Designing an antibody Fv against FecR

The target is the iron dicitrate transport regulator FecR from Pseudomonadota.

Target sequence: MEPWPADRQRQRLDDFVAELGRYRQGWLRCDPAVGHLRISGTFALGDSEQTLQALVDALPIRAQRRTRFWVTLTAA

Starting Fv, numbered sequentially along each chain: VH: EVQLVESGGGLVQPGGSLRLSCAASGFTLSSSNMHWVRQATGKGLEWVSGIIKNVIIVYPDSVKGRFTISRENAKNSLYLQMNSLRAGDTAVYYCARFLSHSEDKPNGKDVWGQGTTVTVSS VL: DIQMTQSPSTLSASVGDRVTITCRASQSVFRLLAWYQQKPGKAPKLLIYKADNLASGVPSRFSGSGSGTEFTLTISSLQPDDFATYYCKQNLLTPTFGQGTKVEIK

This is the structural model for those sequences.
Amino acid sequence: MEPWPADRQRQRLDDFVAELGRYRQGWLRCDPAVGHLRISGTFALGDSEQTLQALVDALPIRAQRRTRFWVTLTAA
Amino acid sequence: EVQLVESGGGLVQPGGSLRLSCAASGFTLSSSNMHWVRQATGKGLEWVSGIIKNVIIVYPDSVKGRFTISRENAKNSLYLQMNSLRAGDTAVYYCARFLSHSEDKPNGKDVWGQGTTVTVSS
Amino acid sequence: DIQMTQSPSTLSASVGDRVTITCRASQSVFRLLAWYQQKPGKAPKLLIYKADNLASGVPSRFSGSGSGTEFTLTISSLQPDDFATYYCKQNLLTPTFGQGTKVEIK
């Protein structure tokens, strides 16, 4: 499945992260402190780990990993 | 040595199209945060597109729908397809790798090309 | 779009002066703010990243400060090589530049 998709217009980060979580195993959630951040653009969902790393590069957030299957995005 | 070289600029009529190229050497383009930035003569810098680690593509409203950023991994090259060009698109266009904020490197720096000139004029 | 507003737009100074340039963001950019130097006919050169980190090869007379919506670039003792135009850039997902500050010889 190649969901090179829909252009996003000021989507909440927590909503996007919930969507991204459907393309991977395990727990992926946004800390409430960063869930309100807005994102725009076109995002690849098929490589969910690289997309997660790209978000960490482009937003003031950090991926807090308890295991590779338990990830929370927190304020950087 | 890390380098970016732009090409493909030129004179084009309003409504026309032009494709800019940017050849990267010394690093892998697809794992980098790549951008196009333009500057009209005597004016400031204006960001016009980005592709982040091959998975995120972004544009400002001023060029969205008219410009398309892409890359060709086999050639380690970045492109900007510019359609429906207007006089206001006249500028020097730079290709750049922006420093990733998530890397904890004390000697970080951007990489910029020298620019290629696009002139939109009848 | 996050608007970045620099002040002053033009600044006249002498060699040896302390120079301060301010950049304001229309909403918080946290610490994701960079400063660039540009000379005529050249590509911009990164000076400061993440608000206060000196980029590779940049003289220590340059420093940055700030967070959130207000940021400052300081040149502690202006040198002849520092006459240039300076830009701030917020470095979030859709970056934007300030309009620039030209530093001229007095």
């Amino acid at each position: 499945m190649e969901p090179w998709p829909a252009d996003r217009q000021r989507q909440r980060l927590d909503d996007f992260v919930a969507e991204l979580g459907r393309y991977r195993q395990g727990w992926l959630r946004c800390d409430p402190a960063v869930g309100h951040l807005r994102i725009s653009g076109t995002f690849a969902l098929g490589d969910s780990e690289q997309t997660l790393q790209a978000l960490v590069d482009a937003l003031p957030i950090r991926a807090q990993r308890r295991t590779r299957f338990w990830v929370t995005l927190t304020a950087a | 040595e890390v380098q970016l070289v732009e090409s493909g600029g030129g004179l084009v009529q309003p409504g026309g199209s032009l494709r800019l190229s940017c050849a990267a050497s010394g690093f892998t383009l697809s794992s980098s945060n790549m951008h196009w930035v333009r500057q009209a003569t005597g004016k400031g810098l204006e960001w016009v597109s980005g592709i982040i680690k091959n998975v995120i593509i972004v544009y400002p409203d001023s060029v969205k729908g008219r410009f398309t950023i892409s890359r060709e991994n086999a050639k380690n090259s970045l492109y900007l397809q510019m359609n429906s060009l207007r006089a206001g698109d006249t500028a020097v266009y730079y290709c750049a790798r922006f420093l990733s904020h998530s890397e904890d490197k004390p000697n970080g720096k951007d990489v910029w090309g020298q620019g290629t000139t696009v002139t939109v004029s009848s | 779009d996050i608007q970045m507003t620099q002040s002053p737009s033009t600044l006249s100074a002498s060699v040896g002066d302390r120079v301060t340039i301010t950049c304001r963001a229309s909403q918080s950019v946290f610490r994701l703010l960079a400063w660039y130097q540009q000379k005529p006919g050249k590509a911009p050169k990164l000076l400061i990243y993440k608000a206060d980190n000196l980029a590779s090869g940049v003289p220590s007379r340059f420093s940055g400060s700030g967070s959130g919506t207000e940021f400052t670039l300081t040149i502690s003792s202006l040198q002849p090589d520092d006459f240039a135009t300076y830009y701030c850039k917020q470095n979030l997902l859709t970056p934007t530049f300030g309009q620039g500050t030209k530093v001229e010889i007095k």

All structures and binding outcomes here come from computed models of the complex, not from measurements.

1. What does light-chain F30Y, in CDR-L1, do to binding? Result: predicted binding is essentially unchanged. The phenylalanine rests against target P60, and the tyrosine keeps that contact while also reaching target L37. The added hydroxyl appears to offer little, and the starting design remains the baseline.

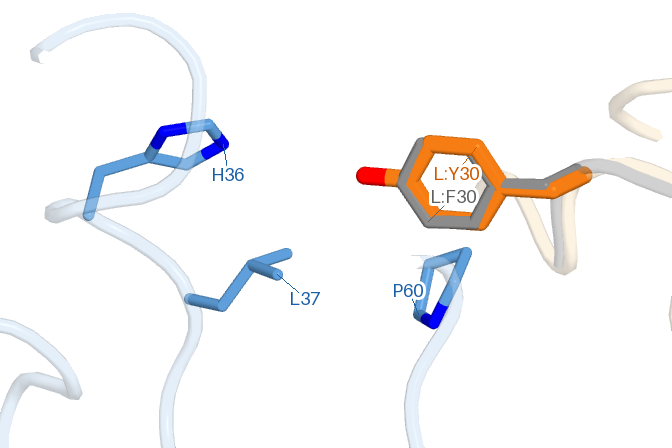
Light-chain F30Y beside target H36, L37 and P60, with the old side chain in gray, the new one in orange and target residues in blue. The close-ups each come from a single predicted structure, whose polar contacts are dashed; a bond that most other predictions lack is treated as absent in the text.

2. What happens with heavy-chain N33A+I52L and light-chain L92E+L93S together? Result: the design is predicted to bind far more weakly and is dropped. In the baseline, heavy-chain N33 hydrogen-bonds to target D57, heavy-chain I52 lies against target A54, and light-chain L93 meets target I39 and A58, while light-chain L92 only grazes the surface. The variant cannot be placed reliably on the target, so its contacts are unknown and no single change can be blamed.

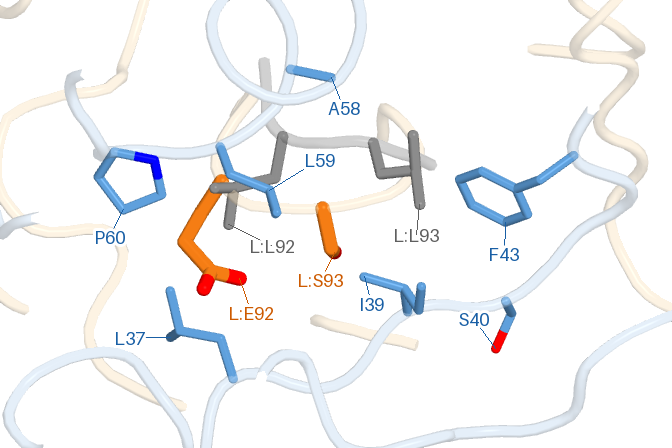
Light-chain L92E+L93S, overlaid on the baseline pose, near target I39, A58, L59 and P60.

3. How does heavy-chain I56F, in CDR-H2, fare? Result: predicted binding is weaker, so isoleucine stays. The isoleucine touches target F43 and A54, whereas the ring keeps F43 but trades A54 for S40 and G41. Some contacts form elsewhere, but others go, including the salt bridge from heavy-chain K64 to target D7. The bulkier residue may shift the fit of the whole interface.

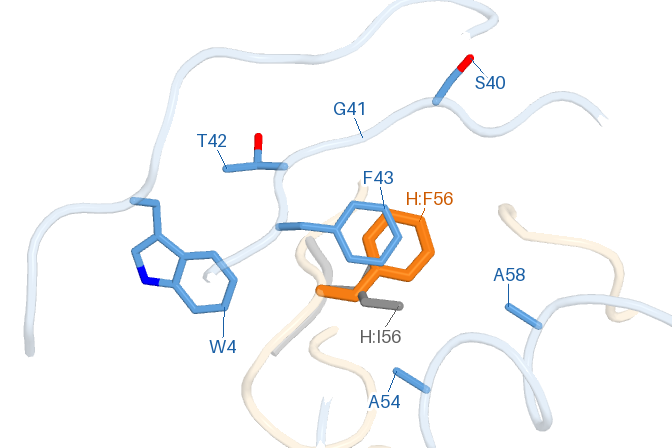
Heavy-chain I56F among target S40, G41, F43 and A54.

4. What about light-chain L93M, in CDR-L3? Result: predicted binding is about the same, and the baseline stands. Methionine keeps the leucine's contacts with target I39 and A58, including the backbone hydrogen bond to A58, and adds target S40, F43 and L59. Touching more residues does not by itself improve the prediction.

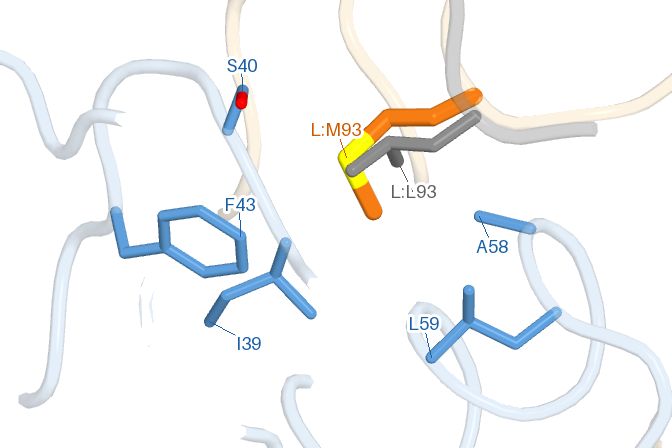
Light-chain L93M with target I39, S40, F43, A58 and L59.

5. Suppose heavy-chain E103D+D104E+P106A, in CDR-H3, is combined with light-chain R31F, in CDR-L1: what follows? Result: this design is predicted to bind more tightly, and all four changes enter the baseline. The heavy-chain positions make no lasting contact with the target before or after. Neither does light-chain R31, but the phenylalanine settles against target P60 and A76. Elsewhere, light-chain L32 gains target L59, heavy-chain K53 gains target Q53, and heavy-chain S100 exchanges its hydrogen bond to target D57 for simple packing. The new nonpolar contact is a plausible cause, though it is not tested alone.

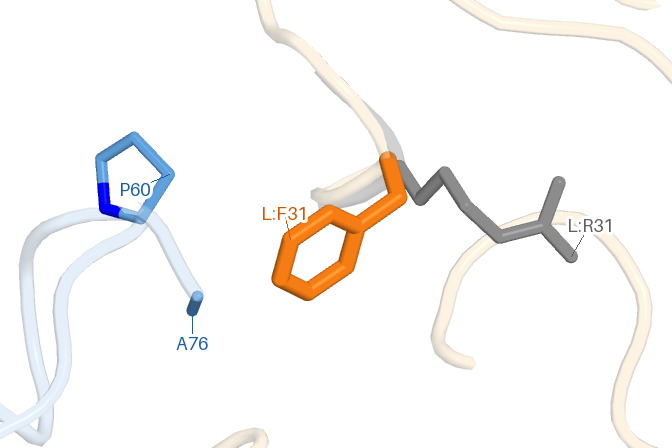
Light-chain R31F beside target P60 and A76.

6. Where does heavy-chain N33S+S100T+S102P with light-chain L93M lead? Result: predicted binding is reduced, and none of the changes is kept. Heavy-chain N33 and S102 both hydrogen-bond to target D57, and heavy-chain S100 lies against it. Their replacements at 33 and 100 only brush D57, and the proline has no stable contact. Since light-chain L93M is neutral on the earlier baseline, the loss of partners for D57 is the likelier explanation.

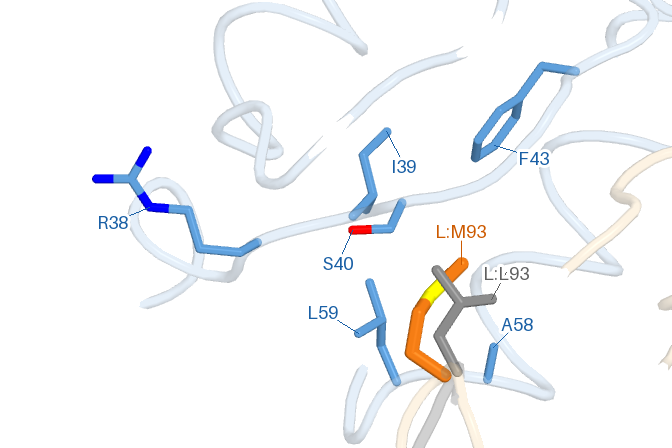
Light-chain L93M in this combination, near target I39, A58 and L59.

7. What is the effect of light-chain L32D, in CDR-L1? Result: predicted binding is much weaker, and leucine is retained. The leucine covers target L59 and P60, while the aspartate hardly reaches P60, and neighboring light-chain F31 loses P60 as well. New hydrogen bonds from CDR-H3 to target D57 do not compensate. A charged group that favors water probably suits this nonpolar patch poorly.

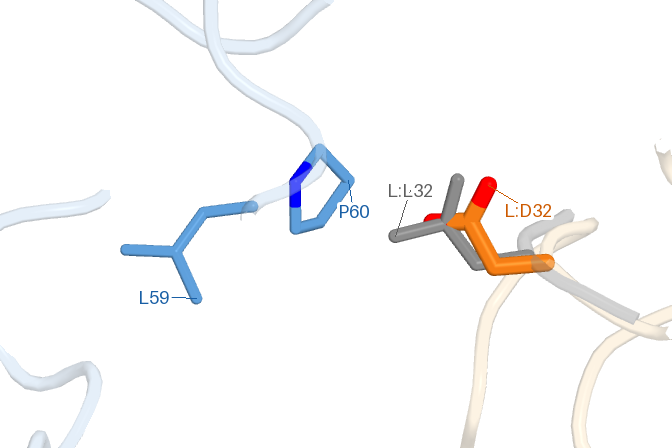
Light-chain L32D next to target L59 and P60.

8. How does the complex respond to heavy-chain K53W, in CDR-H2? Result: the design is predicted to bind more weakly and is set aside. Tryptophan keeps the lysine's contacts with target Q50, Q53 and A54, but offers target D57 a hydrogen bond in place of a salt bridge. Heavy-chain N33 also loses its hydrogen bond to D57. This suggests that the positive charge matters even when packing is preserved.

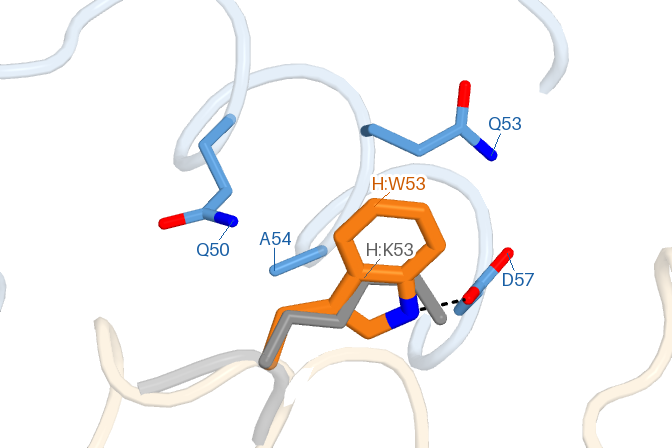
Heavy-chain K53W with target Q50, Q53, A54 and D57.

9. What comes of heavy-chain I56L+S100L+S102E with light-chain L93F? Result: predicted binding is reduced, leaving the baseline as it is. Heavy-chain L56 gives up target A54 for G41, heavy-chain L100 still touches target D57, and light-chain F93 spreads onto target F43 and L59. Heavy-chain E102 leans on target V56 and loses the serine's hydrogen bond to D57. An acid near D57 or a poorer fit at heavy-chain position 56 could be responsible, but this design cannot separate the effects.

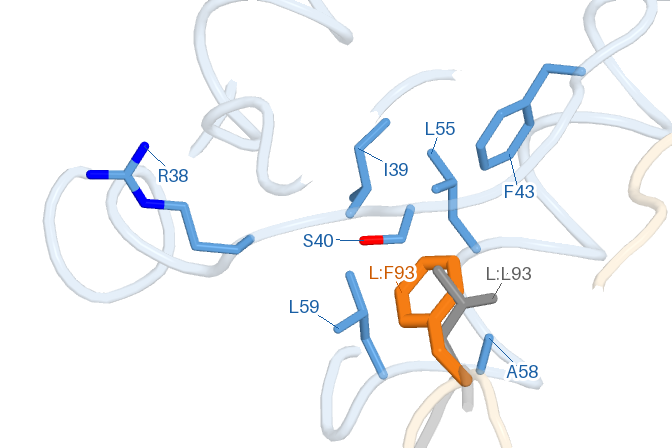
Light-chain L93F among target I39, S40, F43, A58 and L59.

10. And heavy-chain S102H alone, in CDR-H3? Result: predicted binding is effectively unchanged, so serine stays. Histidine gives up the hydrogen bond to target D57, but contacts target V56 and hydrogen-bonds to the backbone of target I61. The exchange seems roughly even.

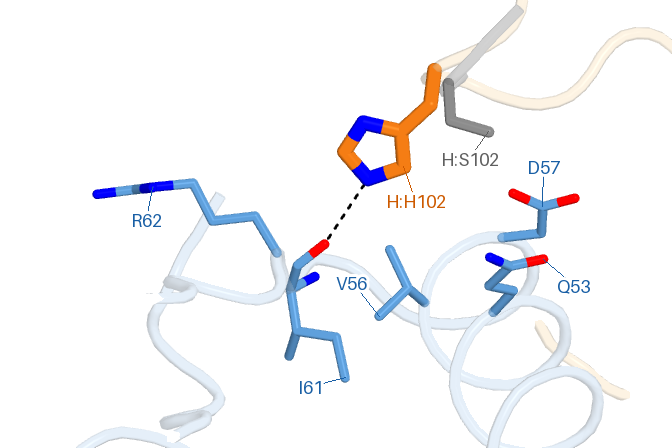
Heavy-chain S102H near target V56, D57 and I61.

11. What should we expect from heavy-chain I52D+N54V+H101F with light-chain L93Y? Result: predicted binding is far weaker, and the design is discarded. The modelling finds no trustworthy arrangement of the complex, so only the old contacts offer clues. Heavy-chain H101 hydrogen-bonds to the backbone of target V56 and L59, which a phenylalanine side chain cannot do, and heavy-chain I52D puts a charge where isoleucine meets target A54. Either could hurt, as could the other two changes.

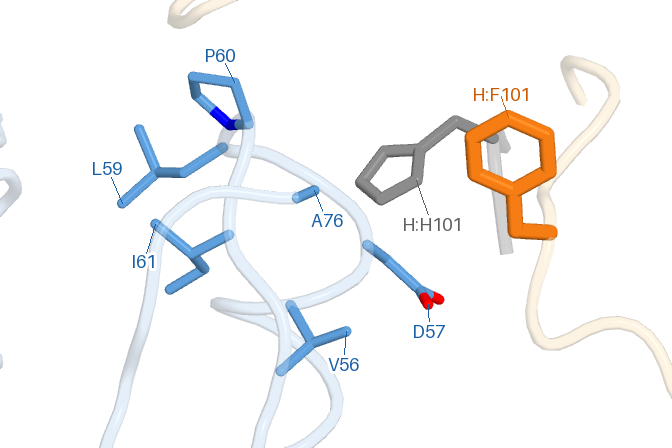
Heavy-chain H101F, overlaid on the baseline pose, near target V56, D57, L59 and P60.

12. What if light-chain L93G removes that side chain altogether? Result: predicted binding is about the same, and the baseline keeps leucine. Packing against target I39, S40 and A58 disappears, but the backbone hydrogen bond to A58 survives. The heavy chain gains some contact with target A54 and D57, while losing packing on target A44 and the salt bridge to target D7. At light-chain position 93, the backbone may matter more than the side chain.

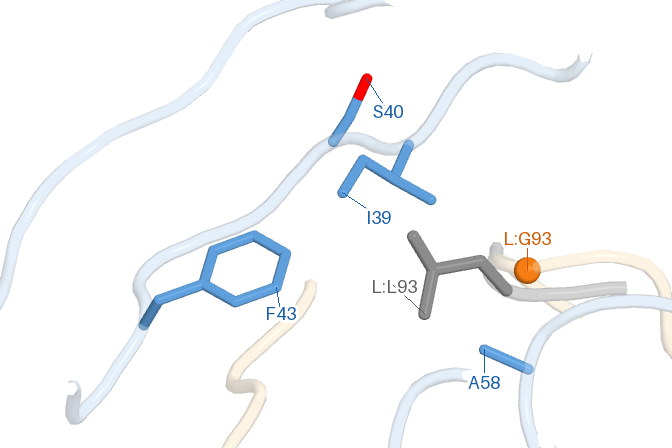
Light-chain L93G with target I39, S40, F43 and A58.

13. How does heavy-chain V55T+I56W+S100H with light-chain F30V compare? Result: it is predicted to bind more weakly and is not carried forward. Heavy-chain T55 and H100 preserve the old contacts, and heavy-chain W56 adds target I39, L55 and A58, plus a hydrogen bond to the backbone of target S40. However, light-chain positions 30, 31 and 93 lose their packing against target L37, A76 and A58, respectively. Those losses may outweigh the gains, although no change is isolated.

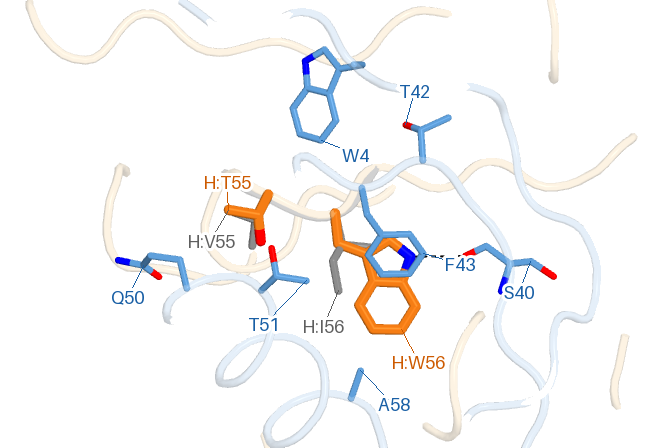
Heavy-chain V55T+I56W near target S40, F43, Q50, T51 and A58.

14. What does heavy-chain K53S do? Result: predicted binding is weaker, and the baseline holds. Serine makes only a backbone hydrogen bond with target Q50. The lysine's packing along the target helix and its salt bridge to D57 are gone, and heavy-chain N33 again loses its bond to D57. Both reach and charge appear useful here.

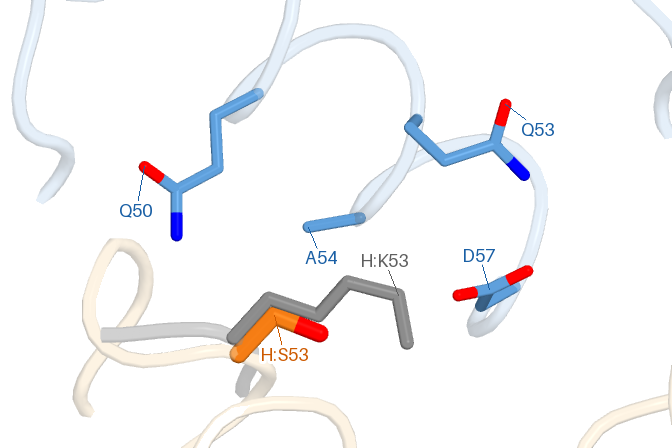
Heavy-chain K53S with target Q50, Q53, A54 and D57.

15. What does heavy-chain K53R do? Result: predicted binding is improved, and the change joins the baseline. Arginine keeps the salt bridge to target D57 and the contacts with target Q53 and A54. It leaves target Q50 but now also lies against D57, as does heavy-chain N33. Taken with the tryptophan and serine designs, this points to a preference for a long, positive side chain, with arginine's broad tip perhaps fitting the aspartate more closely.

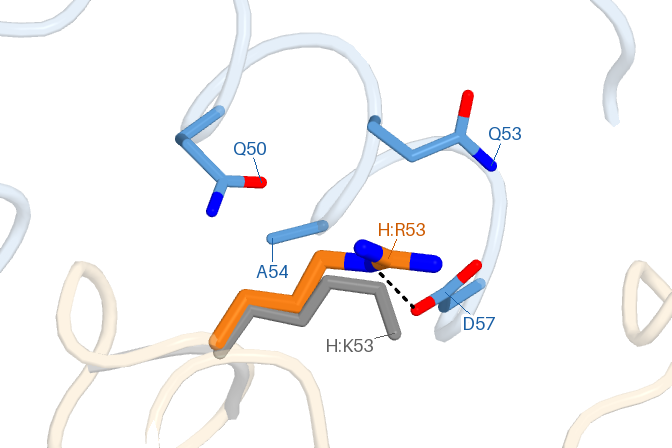
Heavy-chain K53R with target Q50, Q53, A54 and D57.

The best design overall carries heavy-chain K53R+E103D+D104E+P106A and light-chain R31F. It is predicted to bind far more tightly than the start, and its interface is modelled with confidence.

Final sequence: VH: EVQLVESGGGLVQPGGSLRLSCAASGFTLSSSNMHWVRQATGKGLEWVSGIIRNVIIVYPDSVKGRFTISRENAKNSLYLQMNSLRAGDTAVYYCARFLSHSDEKANGKDVWGQGTTVTVSS VL: DIQMTQSPSTLSASVGDRVTITCRASQSVFFLLAWYQQKPGKAPKLLIYKADNLASGVPSRFSGSGSGTEFTLTISSLQPDDFATYYCKQNLLTPTFGQGTKVEIK

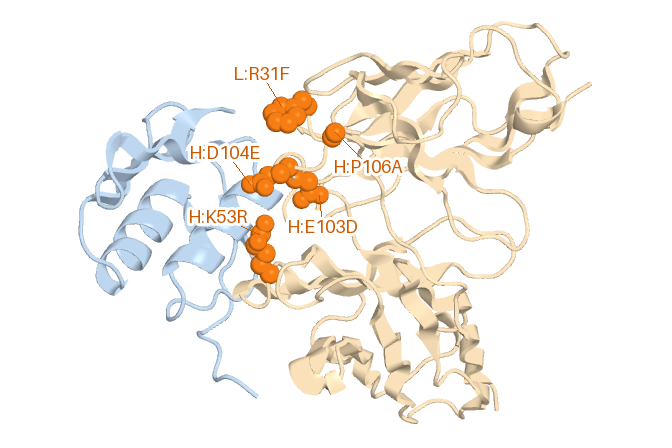
The whole final complex, with the target in pale blue, the binder in pale orange and side chains that differ from the start as orange spheres.

What, then, does FecR want from a binder? The predictions favor surrounding its helix residue D57 with a positive charge at heavy-chain position 53, preferably arginine, and hydrogen-bond donors such as heavy-chain N33 and S102, though histidine is tolerated at 102. Nearby, heavy-chain H101 bonds to the target backbone. They also favor nonpolar cover for target L59 and P60, most clearly from light-chain L32, with aromatic rings at light-chain positions 30 and 31 alongside. In CDR-H2, heavy-chain I52 and I56 supply aliphatic contact with target A54, while heavy-chain V55 and I57 pair backbone to backbone with target A44 and T42. Light-chain position 93 keeps its backbone bond to target A58 as leucine, methionine or glycine.

The predictions disfavor an acid at light-chain position 32, an uncharged residue at heavy-chain position 53, an aromatic ring at heavy-chain position 56, and combinations that strip several partners from target D57.